The target is a DUF2492 family protein, possibly a single domain of it, and the binder is a nanobody (VHH). The site considered here combines helical surface with a short strand and adjoining loop residues.

Target sequence: MEQLHAHEVLHMMEGNSYSEASLKEAIVKTFGEDQRFYTCSAENMDADELIVFLKQKGKFMPVENGFTVDITKVCNH

Starting nanobody: QLQLVESGGGLVQAGGSMRLSCAASRNIENLTVGWHRQAPGKQRELVAKIFYKYTKYADSVKGRFTISRDNTKNTVYLQMNSLKVEDTAVYYCAAYDHSTGDEYWGQGTQVTVSS

The predicted pose of the binder on its target:
């Protein structure tokens, strides 16, 4: 199965707010239950590992009803 | 390269508890680390894994086993409670480095649950 770049997930998140649960649901709905993801610095992550990885790397910002993508933090390096 | 050394296995009575340790030769904070087991004549199966704060468990061990990590000691633990005879297996520590694609395995430790 070909891996998808996590940028696709960050793009999906733009303009929307999430909880961890709703983000997981959105990823599964959009990309499939078995989809694996990579970034410039990590590969072969499932949806749960990806969400934790992106959170750990500061890719999300808090908003009133959850969090959304911090577009200024999209992976360049 | 990463070396993993399991310890804590042995013989235990059904209903008892046991804690396995997996000591790593370097920092494992950014790795997925997990425990797998293989009973005689069976395929190796994932028991539990941990990545940052995310944990996952096999259905057969949920509520009885807990995986945890101490990054200051480069060590991952598997606390096994309410042990059953069917938990008897060789338990392997495994780590996956998402940045390199490398996979590492320990030598395994025997857990035997007697009735």
């Amino acid at each position: 199965m070909e891996q998808l770049h996590a940028h696709e997930v960050l793009h999906m998140m733009e303009g929307n707010s999430y909880s961890e649960a709703s983000l997981k649901e959105a990823i599964v709905k959009t990309f499939g239950e078995d989809q694996r993801f990579y970034t410039c610095s990590a590969e072969n992550m499932d949806a749960d590992e990806l969400i934790v990885f992106l959170k750990q790397k500061g890719k999300f910002m808090p908003v009133e009803n959850g969090f959304t993508v911090d577009i200024t933090k999209v992976c360049n390096h | 390269q990463l070396q993993l050394v399991e310890s804590g296995g042995g013989l235990v009575q059904a209903g008892g508890s046991m804690r396995l340790s997996c000591a790593a030769s370097r920092n494992i904070e950014n790795l997925t680390v997990g425990w797998h087991r293989q009973a005689p004549g069976k395929q190796r199966e994932l028991v539990a894994k941990i990545f940052y704060k995310y944990t996952k468990y096999a259905d057969s061990v949920k509520g009885r086993f807990t995986i945890s990590r101490d990054n200051t000691k480069n060590t991952v633990y598997l606390q096994m409670n309410s042990l059953k005879v069917e938990d008897t297996a060789v338990y392997y520590c495994a780590a996956y480095d998402h940045s390199t694609g490398d996979e590492y395995w320990g030598q395994g430790t025997q857990v035997t649950v007697s009735s």

All structures and outcomes here come from computation, not measurement. Residues are numbered sequentially along each chain, without an antibody numbering scheme. The starting nanobody is the first running best.

## Design 1

How does the variant with N30G and Y54L compare with the running best in affinity?

It is predicted to outperform it, and both mutations carry forward. The start has no reliable placement on the target. Now Leu54 in CDR2 rests against target Asp48, Glu49 and Val52, while Gly30 in CDR1 makes no lasting contact. Leucine plausibly suits the valine and the carbon portions of the acidic side chains, but neither mutation is tested alone.

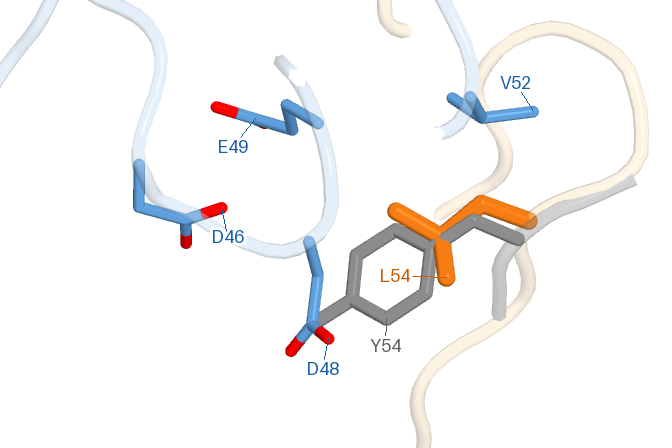
Y54L, with the old side chain gray, the new one orange, and target Asp46, Asp48, Glu49 and Val52 blue. In every panel, a dashed line is a polar contact in that particular model; the description keeps to bonds found in a majority of the models.

## Design 2

What are Y52H and K56A likely to do to binding?

They are predicted to diminish it, so neither is kept. In CDR2, Tyr52 lay against target Val52 and Gln56, and Lys56 formed salt bridges with target Asp46 and Asp48. The variant cannot be placed confidently. Losing the positive charge, shrinking the ring, or both could be responsible.

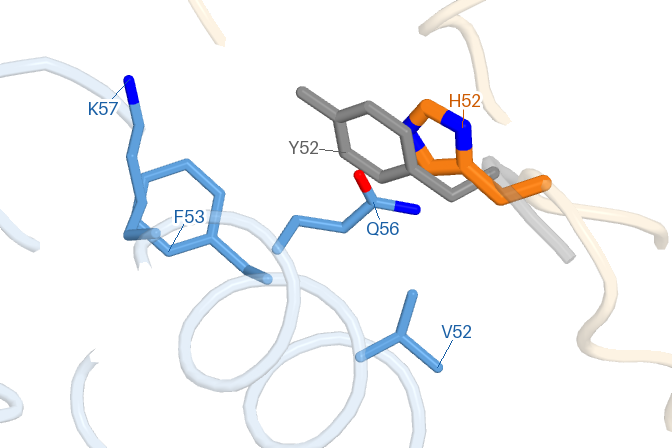
Y52H beside target Val52, Phe53, Gln56 and Lys57.

## Design 3

Is binding better after Y52I and Y96F, or not?

Better, by prediction, and both carry forward. Binder Ile52 keeps tyrosine's contacts with target Val52 and Gln56. In CDR3, Phe96 still touches target Asn44 but lacks tyrosine's hydrogen bond to it, and binder Lys56 loses its salt bridge to target Asp46. These contacts do not explain the gain.

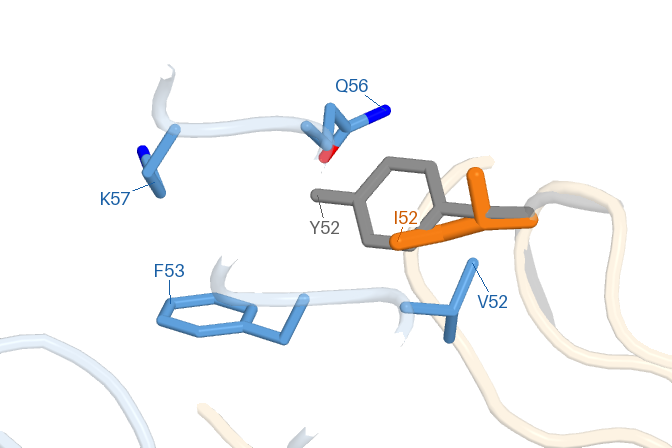
Y52I beside target Val52, Phe53, Gln56 and Lys57.

## Design 4

Is F51Y with I52Y something I'd regret ordering?

Probably; predicted binding gets worse, and the pair is dropped. Phe51 in CDR2 sat against target Glu49, Val52 and Phe53, whereas Tyr51 loses the Phe53 contact. Binder Tyr52 touches the same residues as isoleucine. A hydroxyl may fit poorly at binder position 51, though either mutation could contribute.

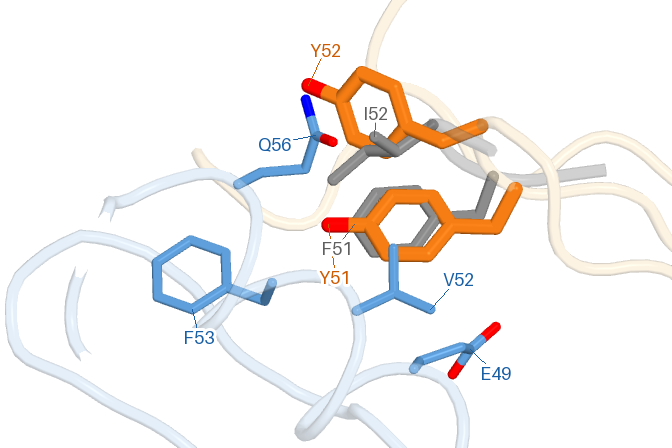
F51Y and I52Y with target Glu49, Val52, Phe53 and Gln56.

## Design 5

Would F51R and H98Y strengthen the binder's grip?

No, the predicted grip is far weaker, with no dependable pose, and the running best stands. His98 in CDR3 nestled against target Ala42 and Met45, hydrogen-bonding to the target's Glu43 backbone through both its own backbone and its side chain. Tyrosine may disrupt that geometry, while arginine puts a charge where binder Phe51 met nonpolar side chains.

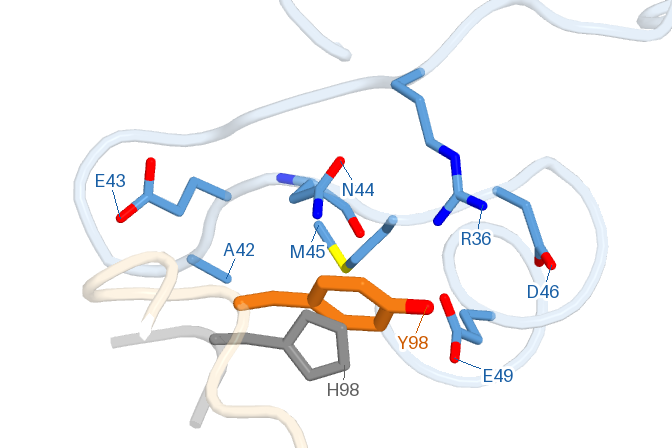
H98Y laid onto the earlier pose, near target Ala42, Glu43 and Met45.

## Design 6

Which direction does binding move with T32V and H98F?

Steeply downward in the prediction, so both are discarded. Thr32 in CDR1 hydrogen-bonded to target Glu49. Valine's side chain cannot do that, nor can phenylalanine's ring replace histidine's bond to target Glu43. Either loss might explain why no convincing pose emerges.

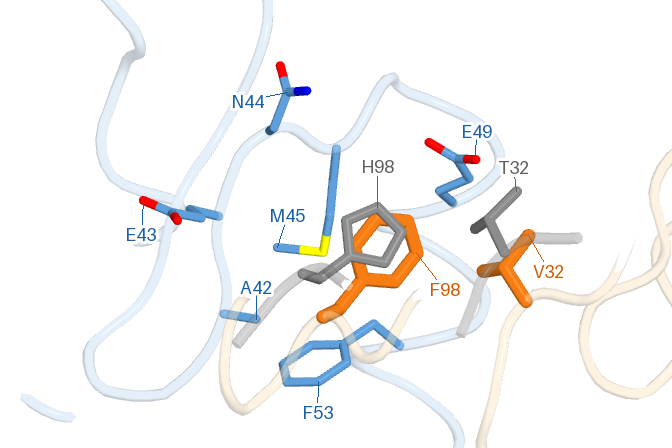
H98F and T32V with target Glu43, Met45 and Glu49.

## Design 7

How does the variant with F96I and G101Y compare with the running best?

Its predicted binding falls far short, and it is set aside. In CDR3, Phe96 leaned on target Asn44, and the Gly101 backbone hydrogen-bonded to target Glu43. Placement is now uncertain, perhaps because isoleucine lacks a flat ring or because tyrosine crowds a loop that needs glycine's flexibility.

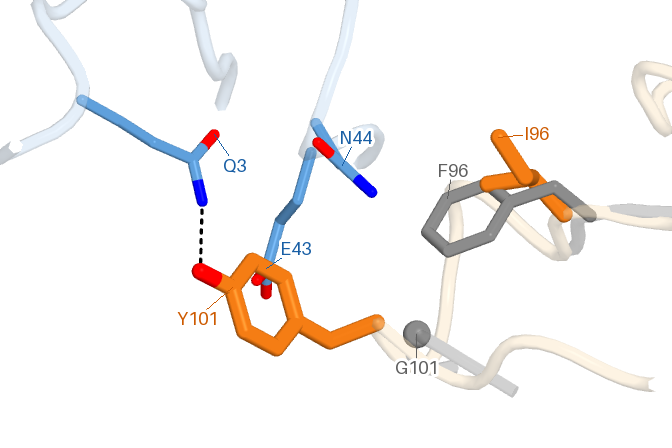
G101Y and F96I with target Gln3, Glu43 and Asn44.

## Design 8

What are F51Y and H98F likely to do to binding?

They are expected to diminish it greatly, and neither stays. One adds a hydroxyl to the ring that met target Phe53; the other removes the ring nitrogens available to bond with target Glu43. Without a trustworthy pose or single mutants, their effects cannot be separated.

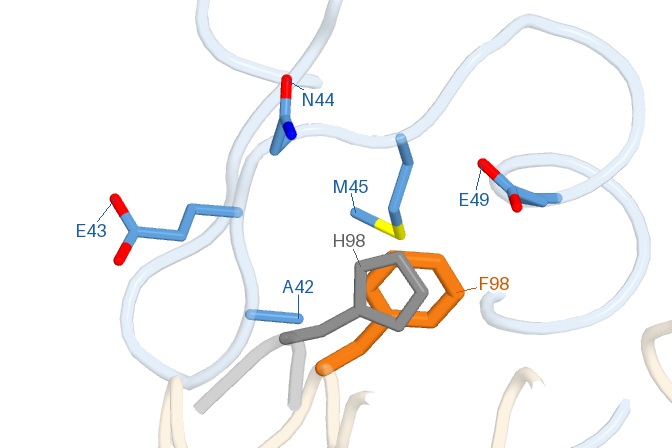
H98F near target Ala42, Glu43 and Met45.

## Design 9

Is binding better after L54N and K56R, or not?

It is predicted to be far worse, with no settled pose, so the running best holds. Asparagine replaces the nonpolar surface that binder Leu54 offered target Asp48, Glu49 and Val52. Arginine keeps the charge of binder Lys56, but its shape may not suit the salt bridge to target Asp48.

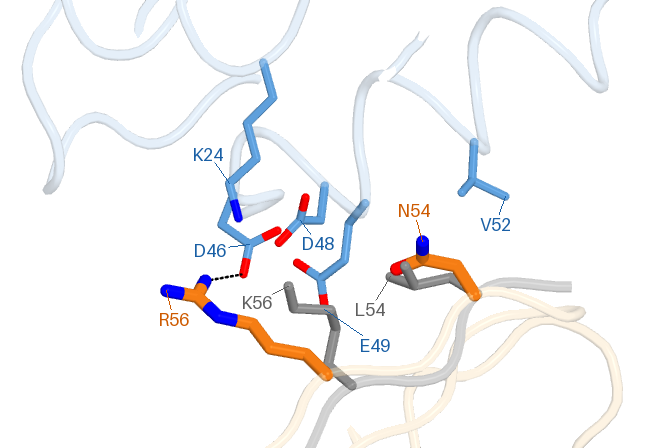
L54N and K56R with target Lys24, Asp48, Glu49 and Val52.

## Design 10

Would I regret ordering T32Y with F51R?

Probably; computed binding is much worse, and both are dropped. The model finds no reliable arrangement. Tyrosine may be too long to reproduce binder Thr32's hydrogen bond to target Glu49, and arginine seems a poor substitute for phenylalanine against target Val52 and Phe53.

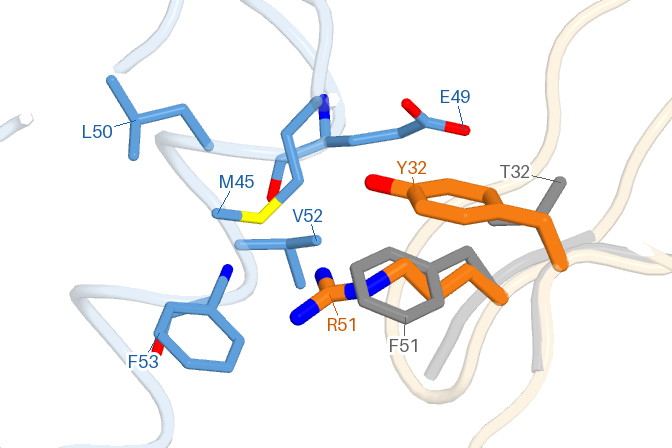
F51R and T32Y laid onto the earlier pose, near target Glu49, Val52 and Phe53.

## Design 11

Would F51Y and F96Y strengthen the grip?

No, the modelled grip weakens greatly, and neither is kept. The nanobody adopts a different pose. Its Tyr51 meets target Met12, Thr30 and Phe31 instead of Glu49, Val52 and Phe53, while its Tyr96 meets target Ala26 and Lys29 instead of Asn44. The new contacts apparently do not compensate for the old.

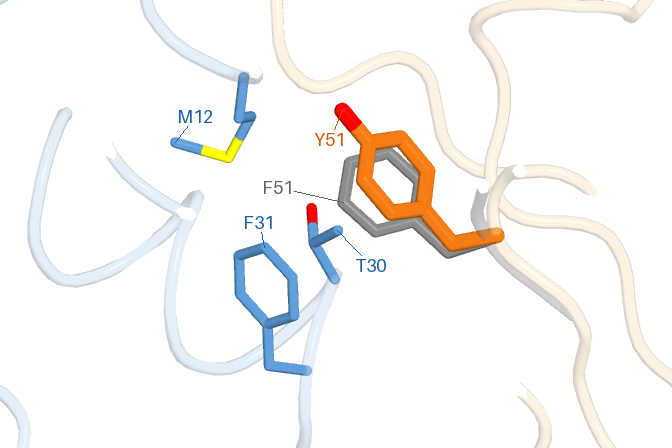
F51Y near target Met12, Thr30 and Phe31, with the old binder laid onto the new pose.

## Design 12

Which way does binding move with I52T and H98V?

Far downward, as computed, leaving the running best unchanged. No pose is convincing. Threonine offers target Val52 and Gln56 less nonpolar surface, and valine's side chain cannot hydrogen-bond to target Glu43. Either could matter.

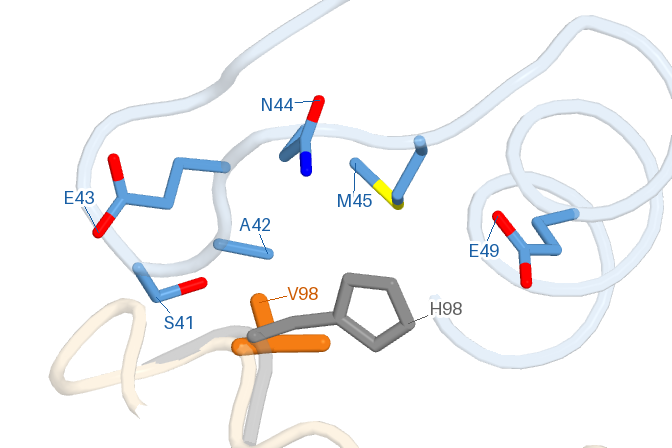
H98V laid onto the earlier pose, near target Ala42, Glu43 and Met45.

## Design 13

How does H98V alone compare with the running best?

It falls far short in predicted affinity and is discarded. This mutation is enough to lose the confident placement. Valine retains the backbone groups that could pair with target Glu43, which suggests that histidine's side-chain hydrogen bond, or its fit against target Ala42 and Met45, is important.

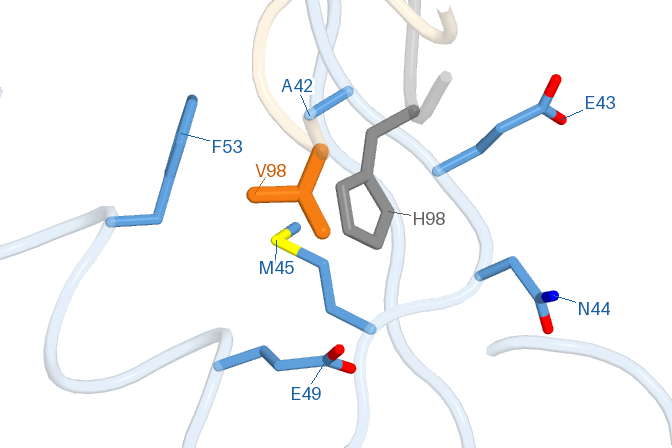
H98V near target Ala42, Glu43, Asn44 and Met45.

## Design 14

What is K53W likely to do to binding?

It is predicted to enhance it, and the mutation carries forward. Lys53 in CDR2 only grazed target Val52, whereas Trp53 lies against target Val52, Lys55 and Gln56. The broad indole ring probably covers helical surface that the flexible lysine left exposed.

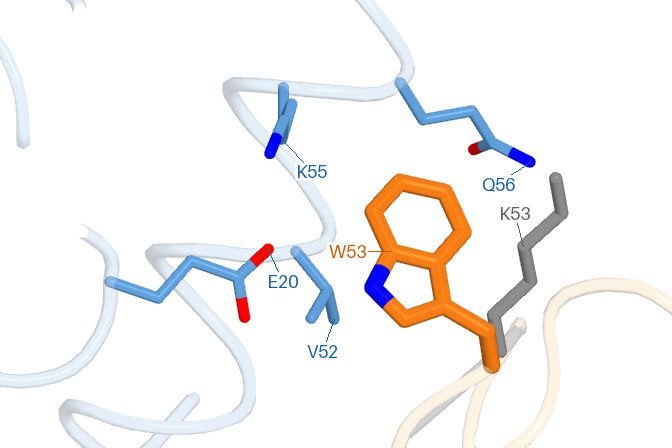
K53W with target Glu20, Val52, Lys55 and Gln56.

## Design 15

Is binding better after F96V and G101E, or not?

It is far worse in the model, so neither stays. Binder Val96 keeps little of phenylalanine's contact with target Asn44. Binder Gly101 only brushed target Glu43 in the running best; Glu101 presses against target Glu43 and Asn44 and hydrogen-bonds to Gln3, but brings its negative charge close to that of Glu43.

Elsewhere, binder His98 gains a hydrogen bond to the target's Asn44 backbone, and binder Phe51 loses target Val52. Repulsion and lost packing plausibly outweigh the added bonds.

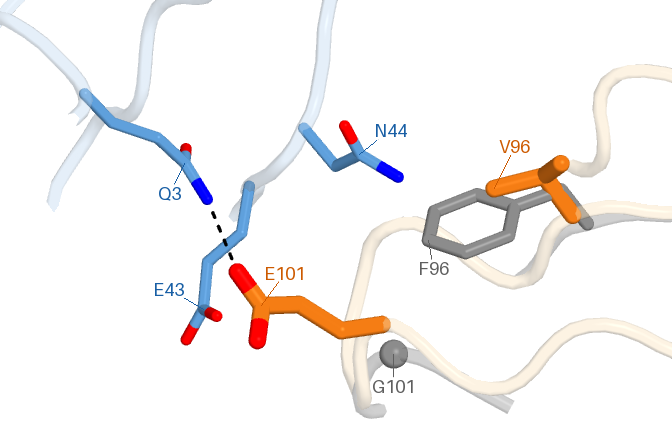
G101E and F96V with target Gln3, Glu43 and Asn44.

## Design 16

Is F96Y something I'd regret ordering?

Not really; predicted binding is about the same, and the running best keeps Phe96. Tyrosine preserves the contact with target Asn44 and adds a hydrogen bond, whose benefit may be offset by shedding water. This hints that Y52I drove the gain in design 3, although the background differs.

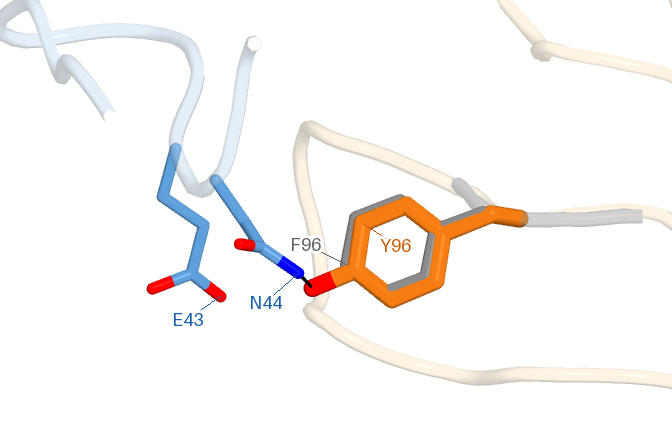
F96Y beside target Glu43 and Asn44.

## Design 17

Would H98M strengthen the grip?

No, it greatly weakens the predicted grip and is dropped. Methionine could in principle touch target Ala42 and Met45, yet no reliable pose results. As with valine, a nonpolar side chain seems unable to replace histidine's ring and its hydrogen bond to target Glu43.

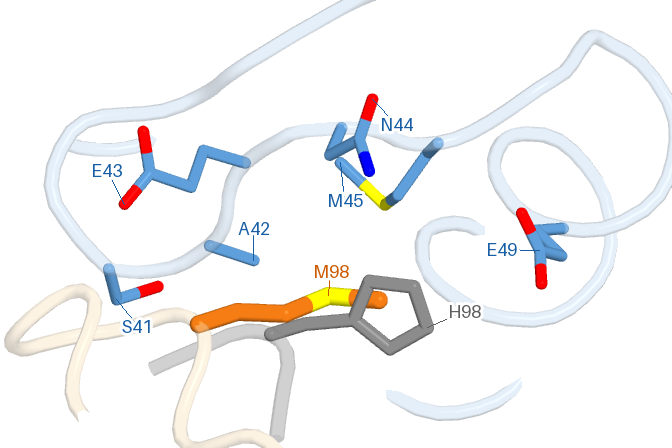
H98M near target Ala42, Glu43 and Met45.

## Design 18

Which direction does binding move with F51Y and H98F, now that the binder carries Trp53?

Sharply downward, the model predicts, and the pair is rejected. As in design 8, placement becomes uncertain. Tryptophan's extra packing apparently cannot make up for altering the side chains that met target Phe53 and Glu43.

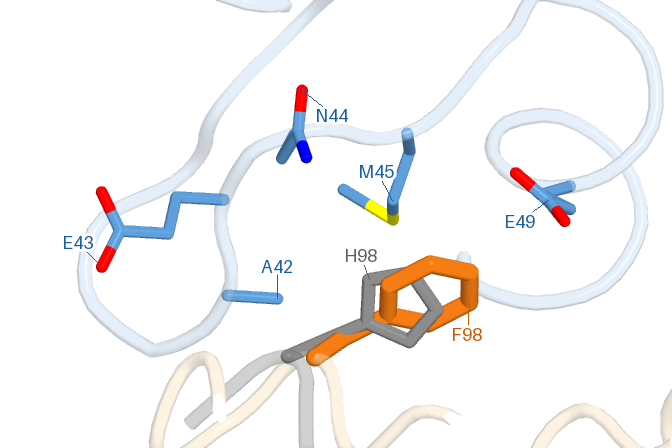
H98F near target Ala42, Glu43, Asn44 and Met45.

## What this target wants

The overall best is design 14, carrying N30G, Y52I, K53W, Y54L and Y96F. Its predicted binding is far better than the start's, and its interface is modelled with moderate confidence.

Final sequence: QLQLVESGGGLVQAGGSMRLSCAASRNIEGLTVGWHRQAPGKQRELVAKIFIWLTKYADSVKGRFTISRDNTKNTVYLQMNSLKVEDTAVYYCAAFDHSTGDEYWGQGTQVTVSS

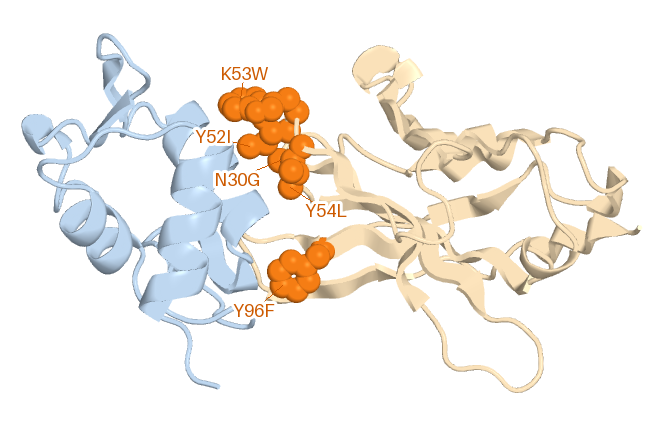
The final complex, with the target pale blue, the binder pale orange, and side chains that differ from the start as orange spheres.

The predictions favor a nonpolar CDR2 face over the helix around target Val52, built from binder Phe51, Ile52, Trp53 and Leu54. Nearby acidic residues take polar partners: binder Thr32 hydrogen-bonds to target Glu49, binder Lys49 pairs with target Asp46 and Glu49, and binder Lys56 pairs with target Asp48 despite the nearby target Lys24. Of these binder positions, only 53 is tested alone, and 49 is never varied.

Along the target strand, the predictions favor binder His98 against the Glu43 backbone, and either phenylalanine or tyrosine at binder position 96 against target Asn44. They disfavor every tested replacement of His98. With less certainty, because the mutations come in pairs, they also disfavor these binder changes: valine or tyrosine at 32, tyrosine or arginine at 51, more polar residues at 52 or 54, alanine or arginine at 56, branched aliphatic residues at 96, and bulk or negative charge at 101.